Target, a cupin domain-containing protein from Pseudomonadota (possibly a single domain of it): MSTQAGTILNGEGEVFANSHGSVERIVLHAGGSIARHNHPGQDVIVTVLSGGLDVVLDDGEKHPLYAGDTLAFNGRHYFAADATADTVAIHTTIRE

Starting binder, a 120-residue nanobody: QVQLQESGGGLVQAGGSLRLSCAASGSTLVIRYMGWYRQAPGKEREQVAGIDSDGSTEYADSVKGRFTISRDNDTVYLQMNSLKPEDTAVYYCAALFGFADSPDIQIEYWGQGTQVTVSS

Structure prediction before any mutation:
């Protein structure tokens, strides 16, 4: 029928991307991890919807996240995370 | 759920060959990299070989000329020729998954490992 203004994403994938940033829905099985990377020129926000993430910034600064937690940091810093359970997280970048 | 299913390990005499395979399933993301790692008792896990999405390969110096990595869609293979007792280890498959429009984000999964034992 008609094209809708909104779109629901209930699985893993890109939620939104434009010239100002992007949003990804990350789905991890326990034992999965987000590999070490950074996002120069951007701010980063990670929100855990369910499960948990053991986050490490710059190979040393630890941030254990649980459902409902949000971690925000400048994208110049390196980010890595291990899923401590089956986890769903939202990863957002915003260009400075 | 993402799964990496390894097969092909076993016992072989020195000089022999084995072919490992690892099939990835359960993700809608793009596989950016697949690789093989190994860990012998009392040693740290080390990379053996890897292949990225454009087909570029890399090898540990200790296996160059003897091992060949190849990939067919979501399955990676390691052909191991001229095996030596020092190749004895648990071999792990690993894969990096990524978003097409956000290539900096990579999600890593590991297989359960398959034992390779090379007897003299």
């Amino acid at each position: 029928m008609s094209t809708q203004a909104g779109t629901i994403l209930n699985g893993e994938g890109e939620v939104f991307a434009n010239s100002h940033g992007s949003v990804e829905r990350i789905v991890l099985h326990a034992g999965g991890s987000i590999a070490r990377h950074n996002h120069p020129g951007q701010d980063v926000i990670v929100t855990v919807l369910s499960g948990g993430l053991d986050v490490v910034l710059d190979d040393g600064e630890k941030h254990p996240l649980y459902a409902g937690d949000t971690l925000a940091f400048n994208g110049r810093h390196y980010f890595a995370a291990d899923a401590t359970a089956d986890t769903v997280a939202i990863h957002t970048t915003i260009r400075e | 759920q993402v799964q990496l299913q390894e097969s092909g390990g076993g016992l072989v005499q020195a000089g022999g060959s084995l072919r490992l395979s690892c099939a990835a399933s359960g993700s809608t993301l793009v596989i950016r990299y697949m690789g093989w790692y190994r860990q012998a008792p009392g040693k740290e896990r080390e990379q053996v070989a890897g292949i990225d999405s454009d087909g570029s390969t890399e090898y540990a110096d200790s296996v160059k000329g003897r091992f060949t990595i190849s990939r067919d869609n979501d399955t990676v293979y390691l052909q191991m020729n001229s095996l030596k007792p020092e190749d004895t280890a648990v071999y792990y498959c690993a894969a990096l998954f990524g978003f097409a429009d956000s290539p900096d984000i990579q999600i890593e999964y590991w297989g359960q490992g398959t034992q390779v034992t090379v007897s003299s």

The site spans target strands carrying Glu14, Glu24, Ile26, Leu28, Ser33 and His91, and loops carrying Glu12, Ala35, His37 and His39. It combines acidic side chains, hydrophobic surface and exposed backbone. At the start, the binder's CDR1 meets target Glu12 and its CDR3 makes most of the other contacts. Numbering is sequential along each chain, not by an antibody scheme. All structures and binding outcomes here are computed, not measured. Each trial modifies the baseline, the best design so far.

Trial 1. Thr28Leu/Asp101Asn is likely neutral for binding relative to the baseline. In CDR1, Leu28 keeps a backbone hydrogen bond to target Glu12 but loses threonine's side-chain bond. In CDR3, Asn101 replaces a like-charge approach to target Glu14 with hydrogen bonds. A loss and a gain may be cancelling, and the baseline stays.

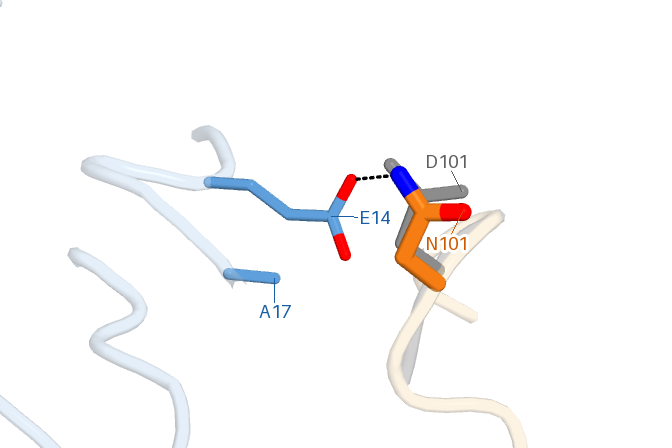
Asp101Asn beside target Glu14 and Ala17, with the old side chain gray, the new one orange and target residues blue. Each close-up shows one of several predicted models, with close polar atoms joined by dashes; the discussion ignores those that don't recur across predictions.

Trial 2. The change is Ser27Met/Glu108Ile, and the predicted hold on the target is looser. Met27 gives up serine's hydrogen bond to target Glu12, and binder Thr28 loses its backbone bond there too. Ile108 keeps the backbone pairing with target Ser33 and adds contact with Ala35, but binder Ile105 leaves target His39. The lost contacts plausibly outweigh the new one. Neither replacement is kept.

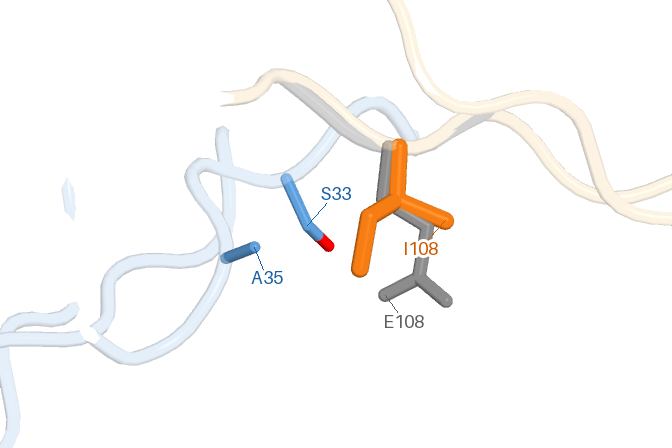
Glu108Ile with target Ser33 and Ala35.

Trial 3. With Asp101Asn/Tyr109Lys, the binder is predicted to bind better. Asn101 again hydrogen-bonds to target Glu14. Tyr109 lay against target Leu28, His29 and Gly32; lysine keeps the Leu28 contact, bonds to the Val27 backbone and forms a salt bridge with Glu12. Better charge matching seems to outweigh the loss of binder Gln1's contact with target His29 and of some CDR1 bonds to Glu12. The pair becomes the baseline.

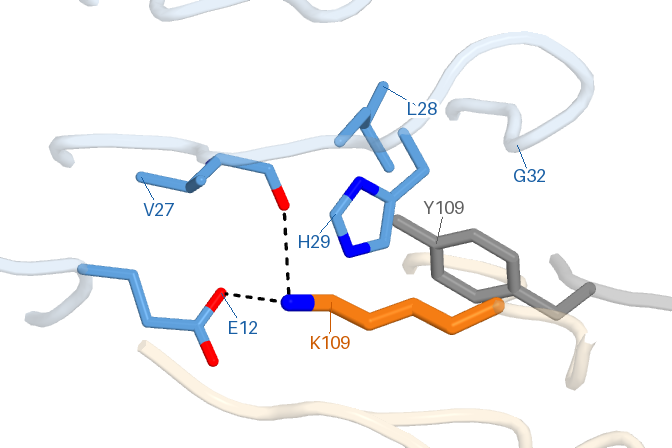
Tyr109Lys with target Glu12, Val27, Leu28, His29 and Gly32.

Trial 4. The computed affinity of Thr28Tyr/Asn101Glu comes out behind the baseline. Tyr28 trades a hydrogen bond to the target Glu12 backbone for contact with Gly13. Glu101 rests against target Glu14 and Ala17 without asparagine's hydrogen bonds, and putting an acid beside Glu14 probably costs something. The variant is dropped.

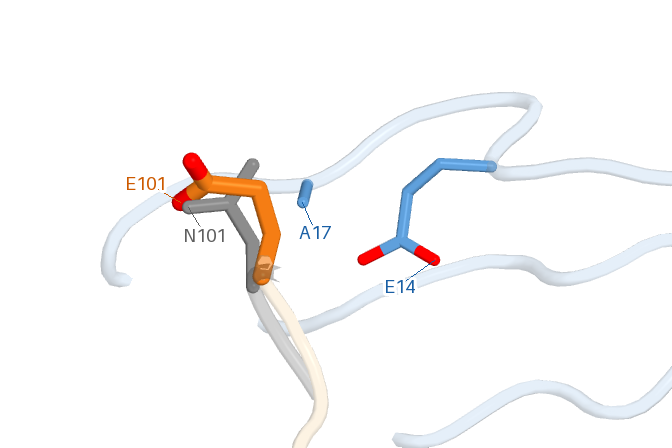
Asn101Glu with target Glu14 and Ala17.

Trial 5. Leu29Tyr/Phe99Leu is likely a large setback. In the baseline, binder Leu29 leans on target Glu12, while the Phe99 ring covers target Gly13, Glu14, Glu24 and Ile26. The variant cannot be placed reliably on the target, so its contacts are unknown. Leucine may be too small to replace the ring, or tyrosine too bulky at 29. The baseline stands.

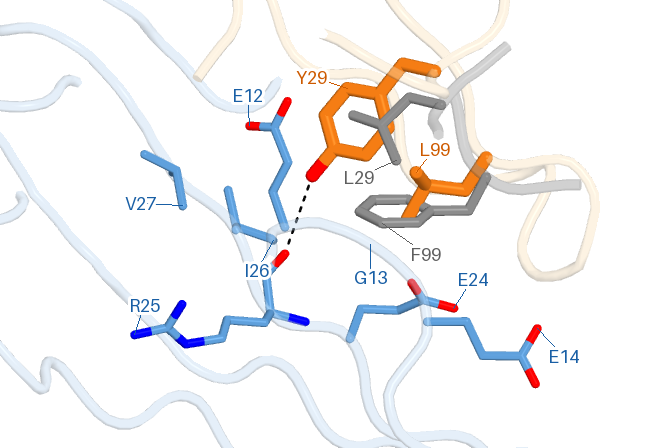
Leu29Tyr/Phe99Leu with target Glu12, Gly13, Glu14 and Glu24 through Val27.

Trial 6. The predicted affinity of Ser102Ala/Glu108Asn is maintained. Ala102 loses serine's hydrogen bonds to target Ser22 and Glu24 but still touches Glu24. Asn108 reproduces glutamate's backbone and side-chain bonds to target Ser33. Either the serine's bonds matter little or removing a negative charge compensates. Nothing is carried forward.

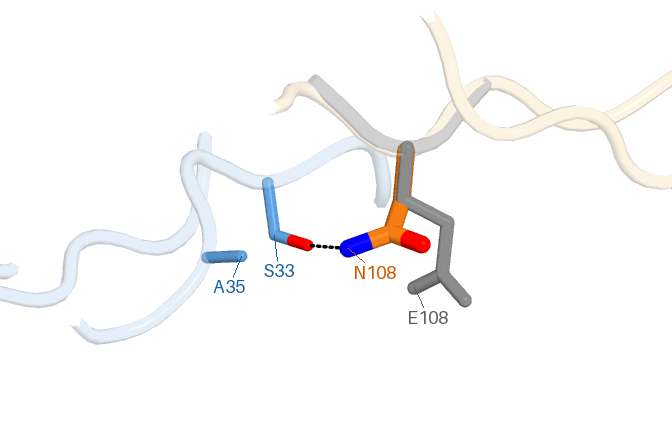
Glu108Asn with target Ser33 and Ala35.

Trial 7. Leu29Ile/Phe99Met is likely very detrimental to binding. Both replacements stay hydrophobic, yet no dependable arrangement of the complex emerges. Shape may therefore matter in Leu29's contact with target Glu12, in Phe99's broad contact around target Glu24 and Ile26, or in both. The pair is discarded.

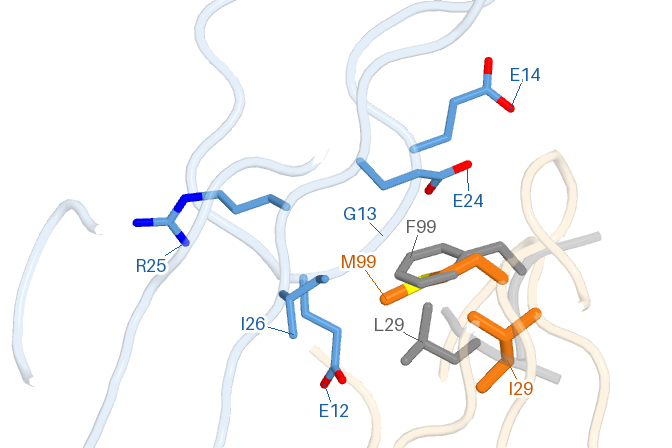
Leu29Ile/Phe99Met with target Glu12, Gly13, Glu14, Glu24, Arg25 and Ile26.

Trial 8. The change is Thr28Glu/Gln106Trp, and the modelled hold is neither tighter nor looser. Glu28 only grazes target Glu12, where threonine had a hydrogen bond. Trp106 keeps the backbone pairing with target Ala35, which can explain why so different a side chain is tolerated. The baseline is unchanged.

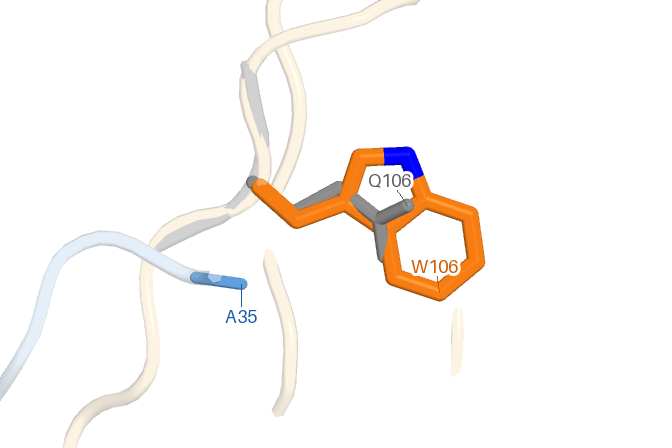
Gln106Trp with target Ala35.

Trial 9. With Ala100Arg/Ile107Leu, the binder is expected to bind better. Ala100 hardly reached target Glu14, whereas Arg100 bonds to it through the backbone. No salt bridge appears, though positive charge may suit this acidic region. Leu107 stays against target Ile26 and exchanges Leu28 for Ile34, perhaps fitting the hydrophobic patch more closely. Their separate contributions are unknown, and both join the baseline.

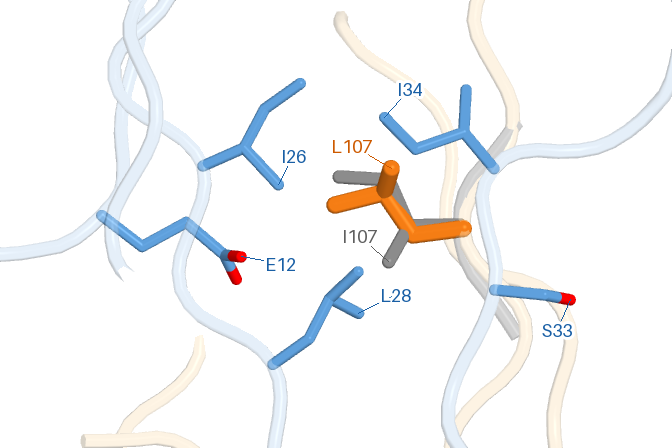
Ile107Leu with target Glu12, Ile26, Leu28, Ser33 and Ile34.

Trial 10. The predicted affinity of Leu29Lys/Phe99Met comes out far behind the baseline. Lys29 makes no lasting contact, although leucine's partner was the acidic target Glu12. Met99 reaches target Gly13 and Glu24 but misses Glu14 and Ile26, suggesting that a flexible chain covers this surface less well than a flat ring. New contacts from binder Val2, Ser102 and Leu107 do not compensate, and the variant is dropped.

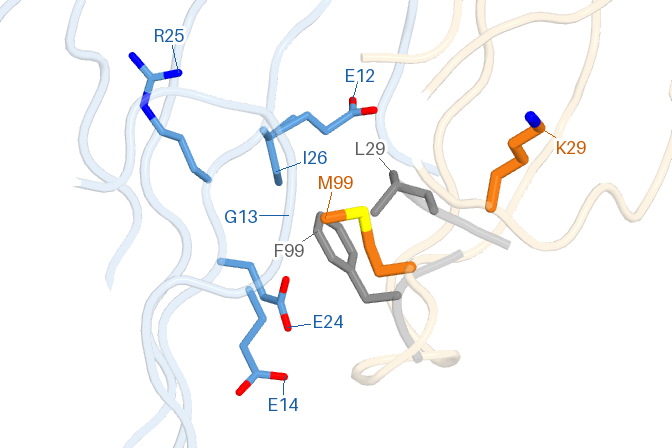
Leu29Lys/Phe99Met with target Glu12, Gly13, Glu14, Glu24, Arg25 and Ile26.

Trial 11. Leu29Met/Asn101Asp is likely a setback. Met29 preserves the contact with target Glu12, but Asp101 loses the hydrogen bonds to target Glu14 and brings like charges together again. That is the more visible cause, though methionine may contribute. The baseline keeps Leu29 and Asn101.

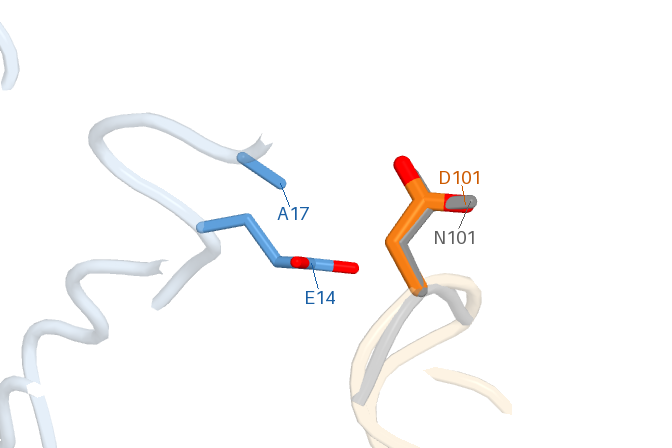
Asn101Asp with target Glu14 and Ala17.

Trial 12. The predicted affinity of Leu29Ala/Lys109Arg decreases sharply. The binder's position becomes too uncertain to read contacts from. Alanine removes most of the side chain that met target Glu12, while arginine keeps the charge but may not fit lysine's place among target Glu12, Val27 and Leu28. Neither is kept.

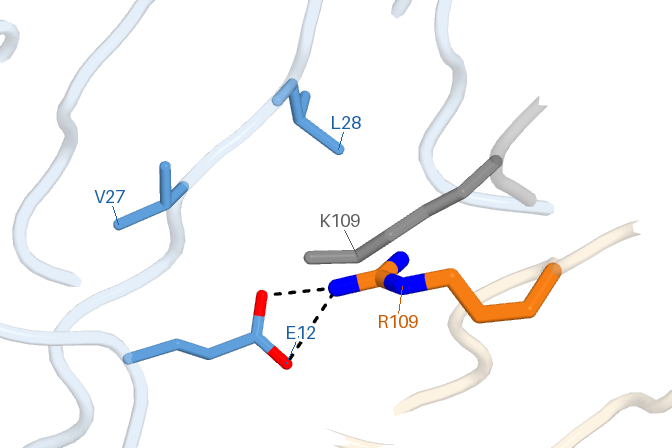
Lys109Arg with target Glu12, Val27 and Leu28.

Trial 13. Arg100Lys/Lys109Trp is likely highly detrimental relative to the baseline. Lys100 loses the backbone bond to target Glu14. Trp109 lies against target Leu28, His29 and Gly32, as tyrosine once did, forfeiting the Glu12 salt bridge and the Val27 bond. Binder Gln1 and Ser27 regain their starting contacts and Ser102 bonds to target Glu14, but these appear to be poor substitutes. The baseline stands.

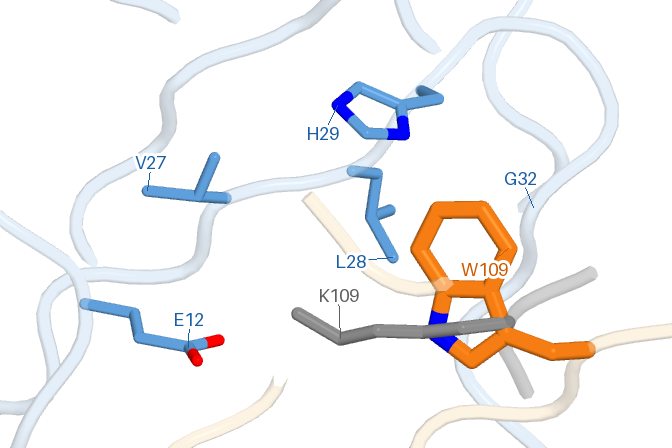
Lys109Trp with target Glu12, Val27, Leu28, His29 and Gly32.

Trial 14. The change is Thr28Asp/Asn101Lys, and the computed hold is about the same. Asp28 falls out of contact with target Glu12. Lys101 keeps a backbone bond to target Glu14 and touches Ala17, without forming a salt bridge. Avoiding an acid at 101 may matter more than having asparagine specifically. The pair is not adopted.

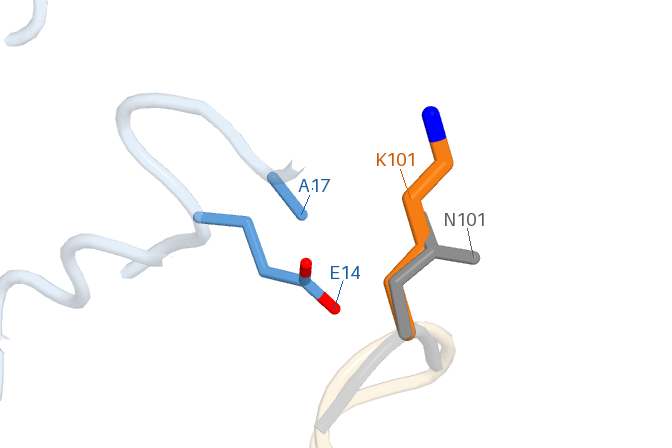
Asn101Lys with target Glu14 and Ala17.

Trial 15. With Phe99Lys/Lys109His, the binder is predicted to bind far worse. The modelled complex is unreliable. The pair removes both the ring covering target Gly13 and Ile26 and the lysine bridging to target Glu12; histidine is shorter and mostly uncharged. Either loss could be responsible, and the baseline stays.

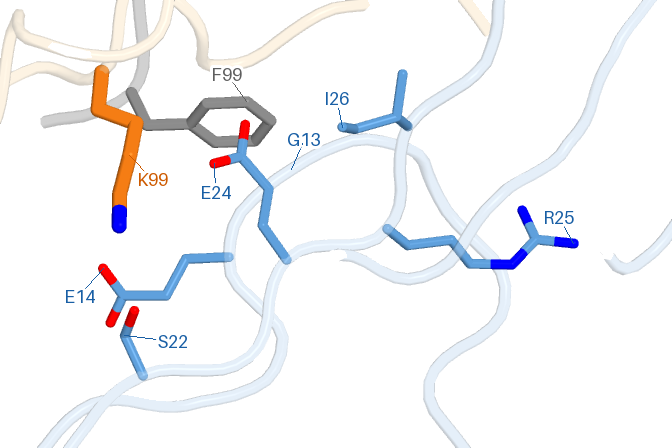
Phe99Lys with target Gly13, Glu14, Ser22, Glu24, Arg25 and Ile26.

Trial 16. The modelled affinity of Asp104Ser/Glu108Gln comes out ahead of the baseline. Ser104 touches target His37 as aspartate did, and binder Ile105 now reaches it too. Gln108 keeps the backbone pairing with target Ser33 but loses the side-chain bond. Since contacts change little, a plausible reason is that CDR3 sheds two negative charges near an acidic surface. Both are carried forward.

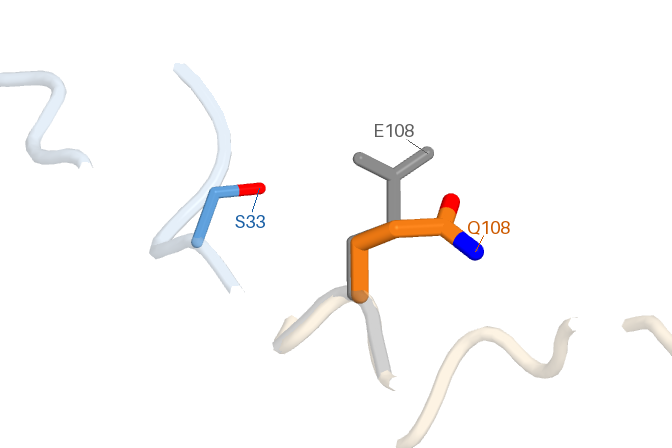
Glu108Gln with target Ser33.

Trial 17. Thr28Asn/Gln106Thr is likely a wash. Asn28 retains the hydrogen bond to the target Glu12 backbone. Thr106 retains the backbone pairing with target Ala35 and adds a little packing there, to no evident benefit. The baseline is unchanged.

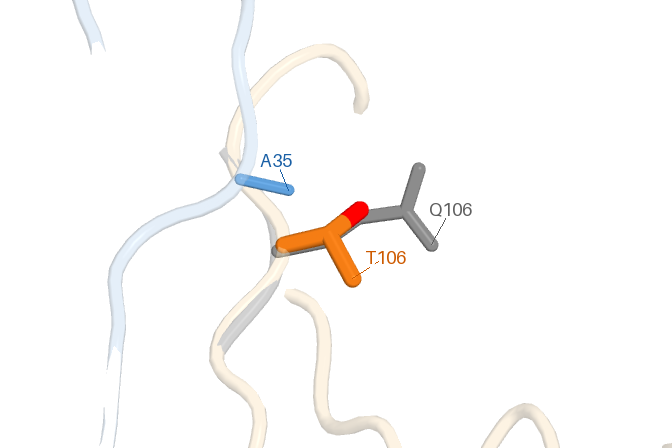
Gln106Thr with target Ala35.

Trial 18. The expected affinity of Gln106Arg/Leu107Gly decreases greatly. No trustworthy binding geometry is found. Glycine removes the side chain resting on target Ile26 and Ile34 and may loosen the backbone that pairs with target Ser33 and Ala35. Position 106 has accepted other residues, so glycine is the likelier cause, though arginine is not cleared. The pair is discarded.

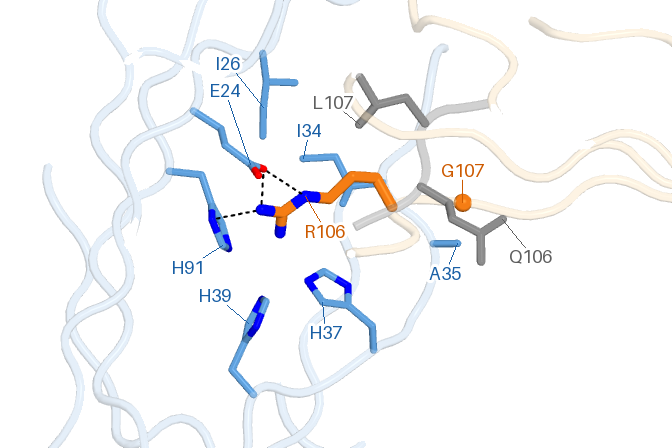
Gln106Arg/Leu107Gly with target Glu24, Ile26, Ile34, Ala35, His37, His39 and His91.

Trial 19. Gln106Lys/Leu107Ile is likely detrimental to binding. Lys106 keeps the pairing with target Ala35, and Ile107 touches target Leu28 as well as Ile26 and Ile34, so the local contacts do not explain the decline. Binder Arg100 does lose its backbone bond to target Glu14, which may reflect a shift in the loop. Neither replacement is kept.

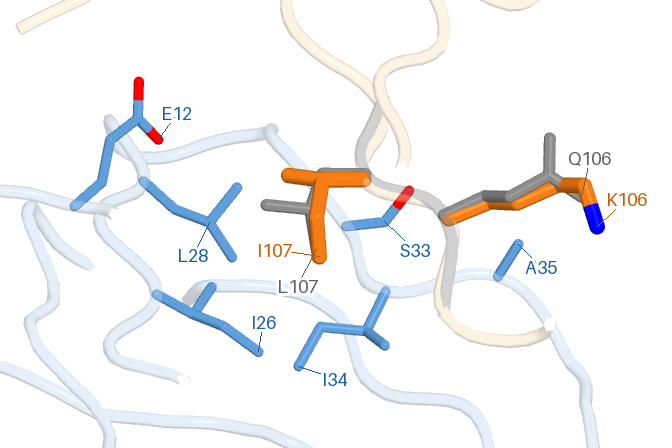
Gln106Lys/Leu107Ile with target Glu12, Ile26, Leu28, Ser33, Ile34 and Ala35.

The best design is the baseline from trial 16, carrying Ala100Arg/Asp101Asn/Asp104Ser/Ile107Leu/Glu108Gln/Tyr109Lys, all in CDR3. Its interface is modelled with confidence, and it is predicted to bind far better than the start.

Final sequence: QVQLQESGGGLVQAGGSLRLSCAASGSTLVIRYMGWYRQAPGKEREQVAGIDSDGSTEYADSVKGRFTISRDNDTVYLQMNSLKPEDTAVYYCAALFGFRNSPSIQLQKWGQGTQVTVSS

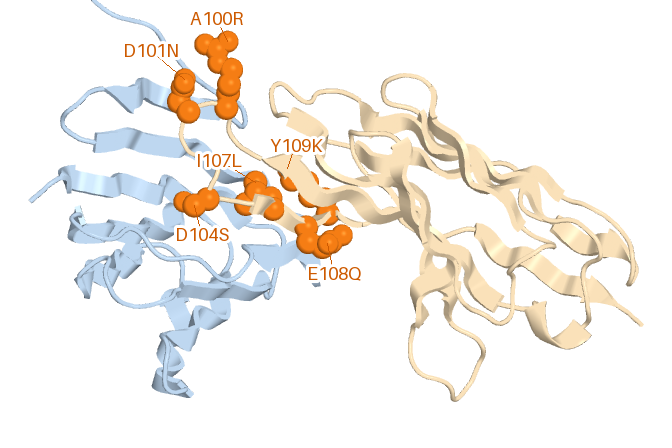
The whole final complex, with the target pale blue, the binder pale orange and the side chains that differ from the start as orange spheres.

The predictions favor a CDR3 that covers the target's hydrophobic surface, pairs with its backbone and brings little negative charge to its glutamates. Because replacements came in pairs, individual preferences are inferences. The main binder positions appear to be 99, with a phenylalanine ring across target Gly13, Glu14, Glu24 and Ile26; 107, with leucine against target Ile26 and Ile34; and 109, with lysine bridging to target Glu12. Leu29 is also best kept, since every variant replacing it falls behind. Ile105, never varied, lies among target Glu24, His37, His39 and His91.

Around these, the predictions favor arginine at 100, asparagine or possibly lysine at 101, and neutral polar residues at 104 and 108. Positions 106 and 108 pair through their backbones with target Ala35 and Ser33, and both 28 and 106 accept varied side chains. They argue against an acid at 101, a non-aromatic residue at 99, glycine at 107, and trading the salt bridge at 109 for aromatic packing.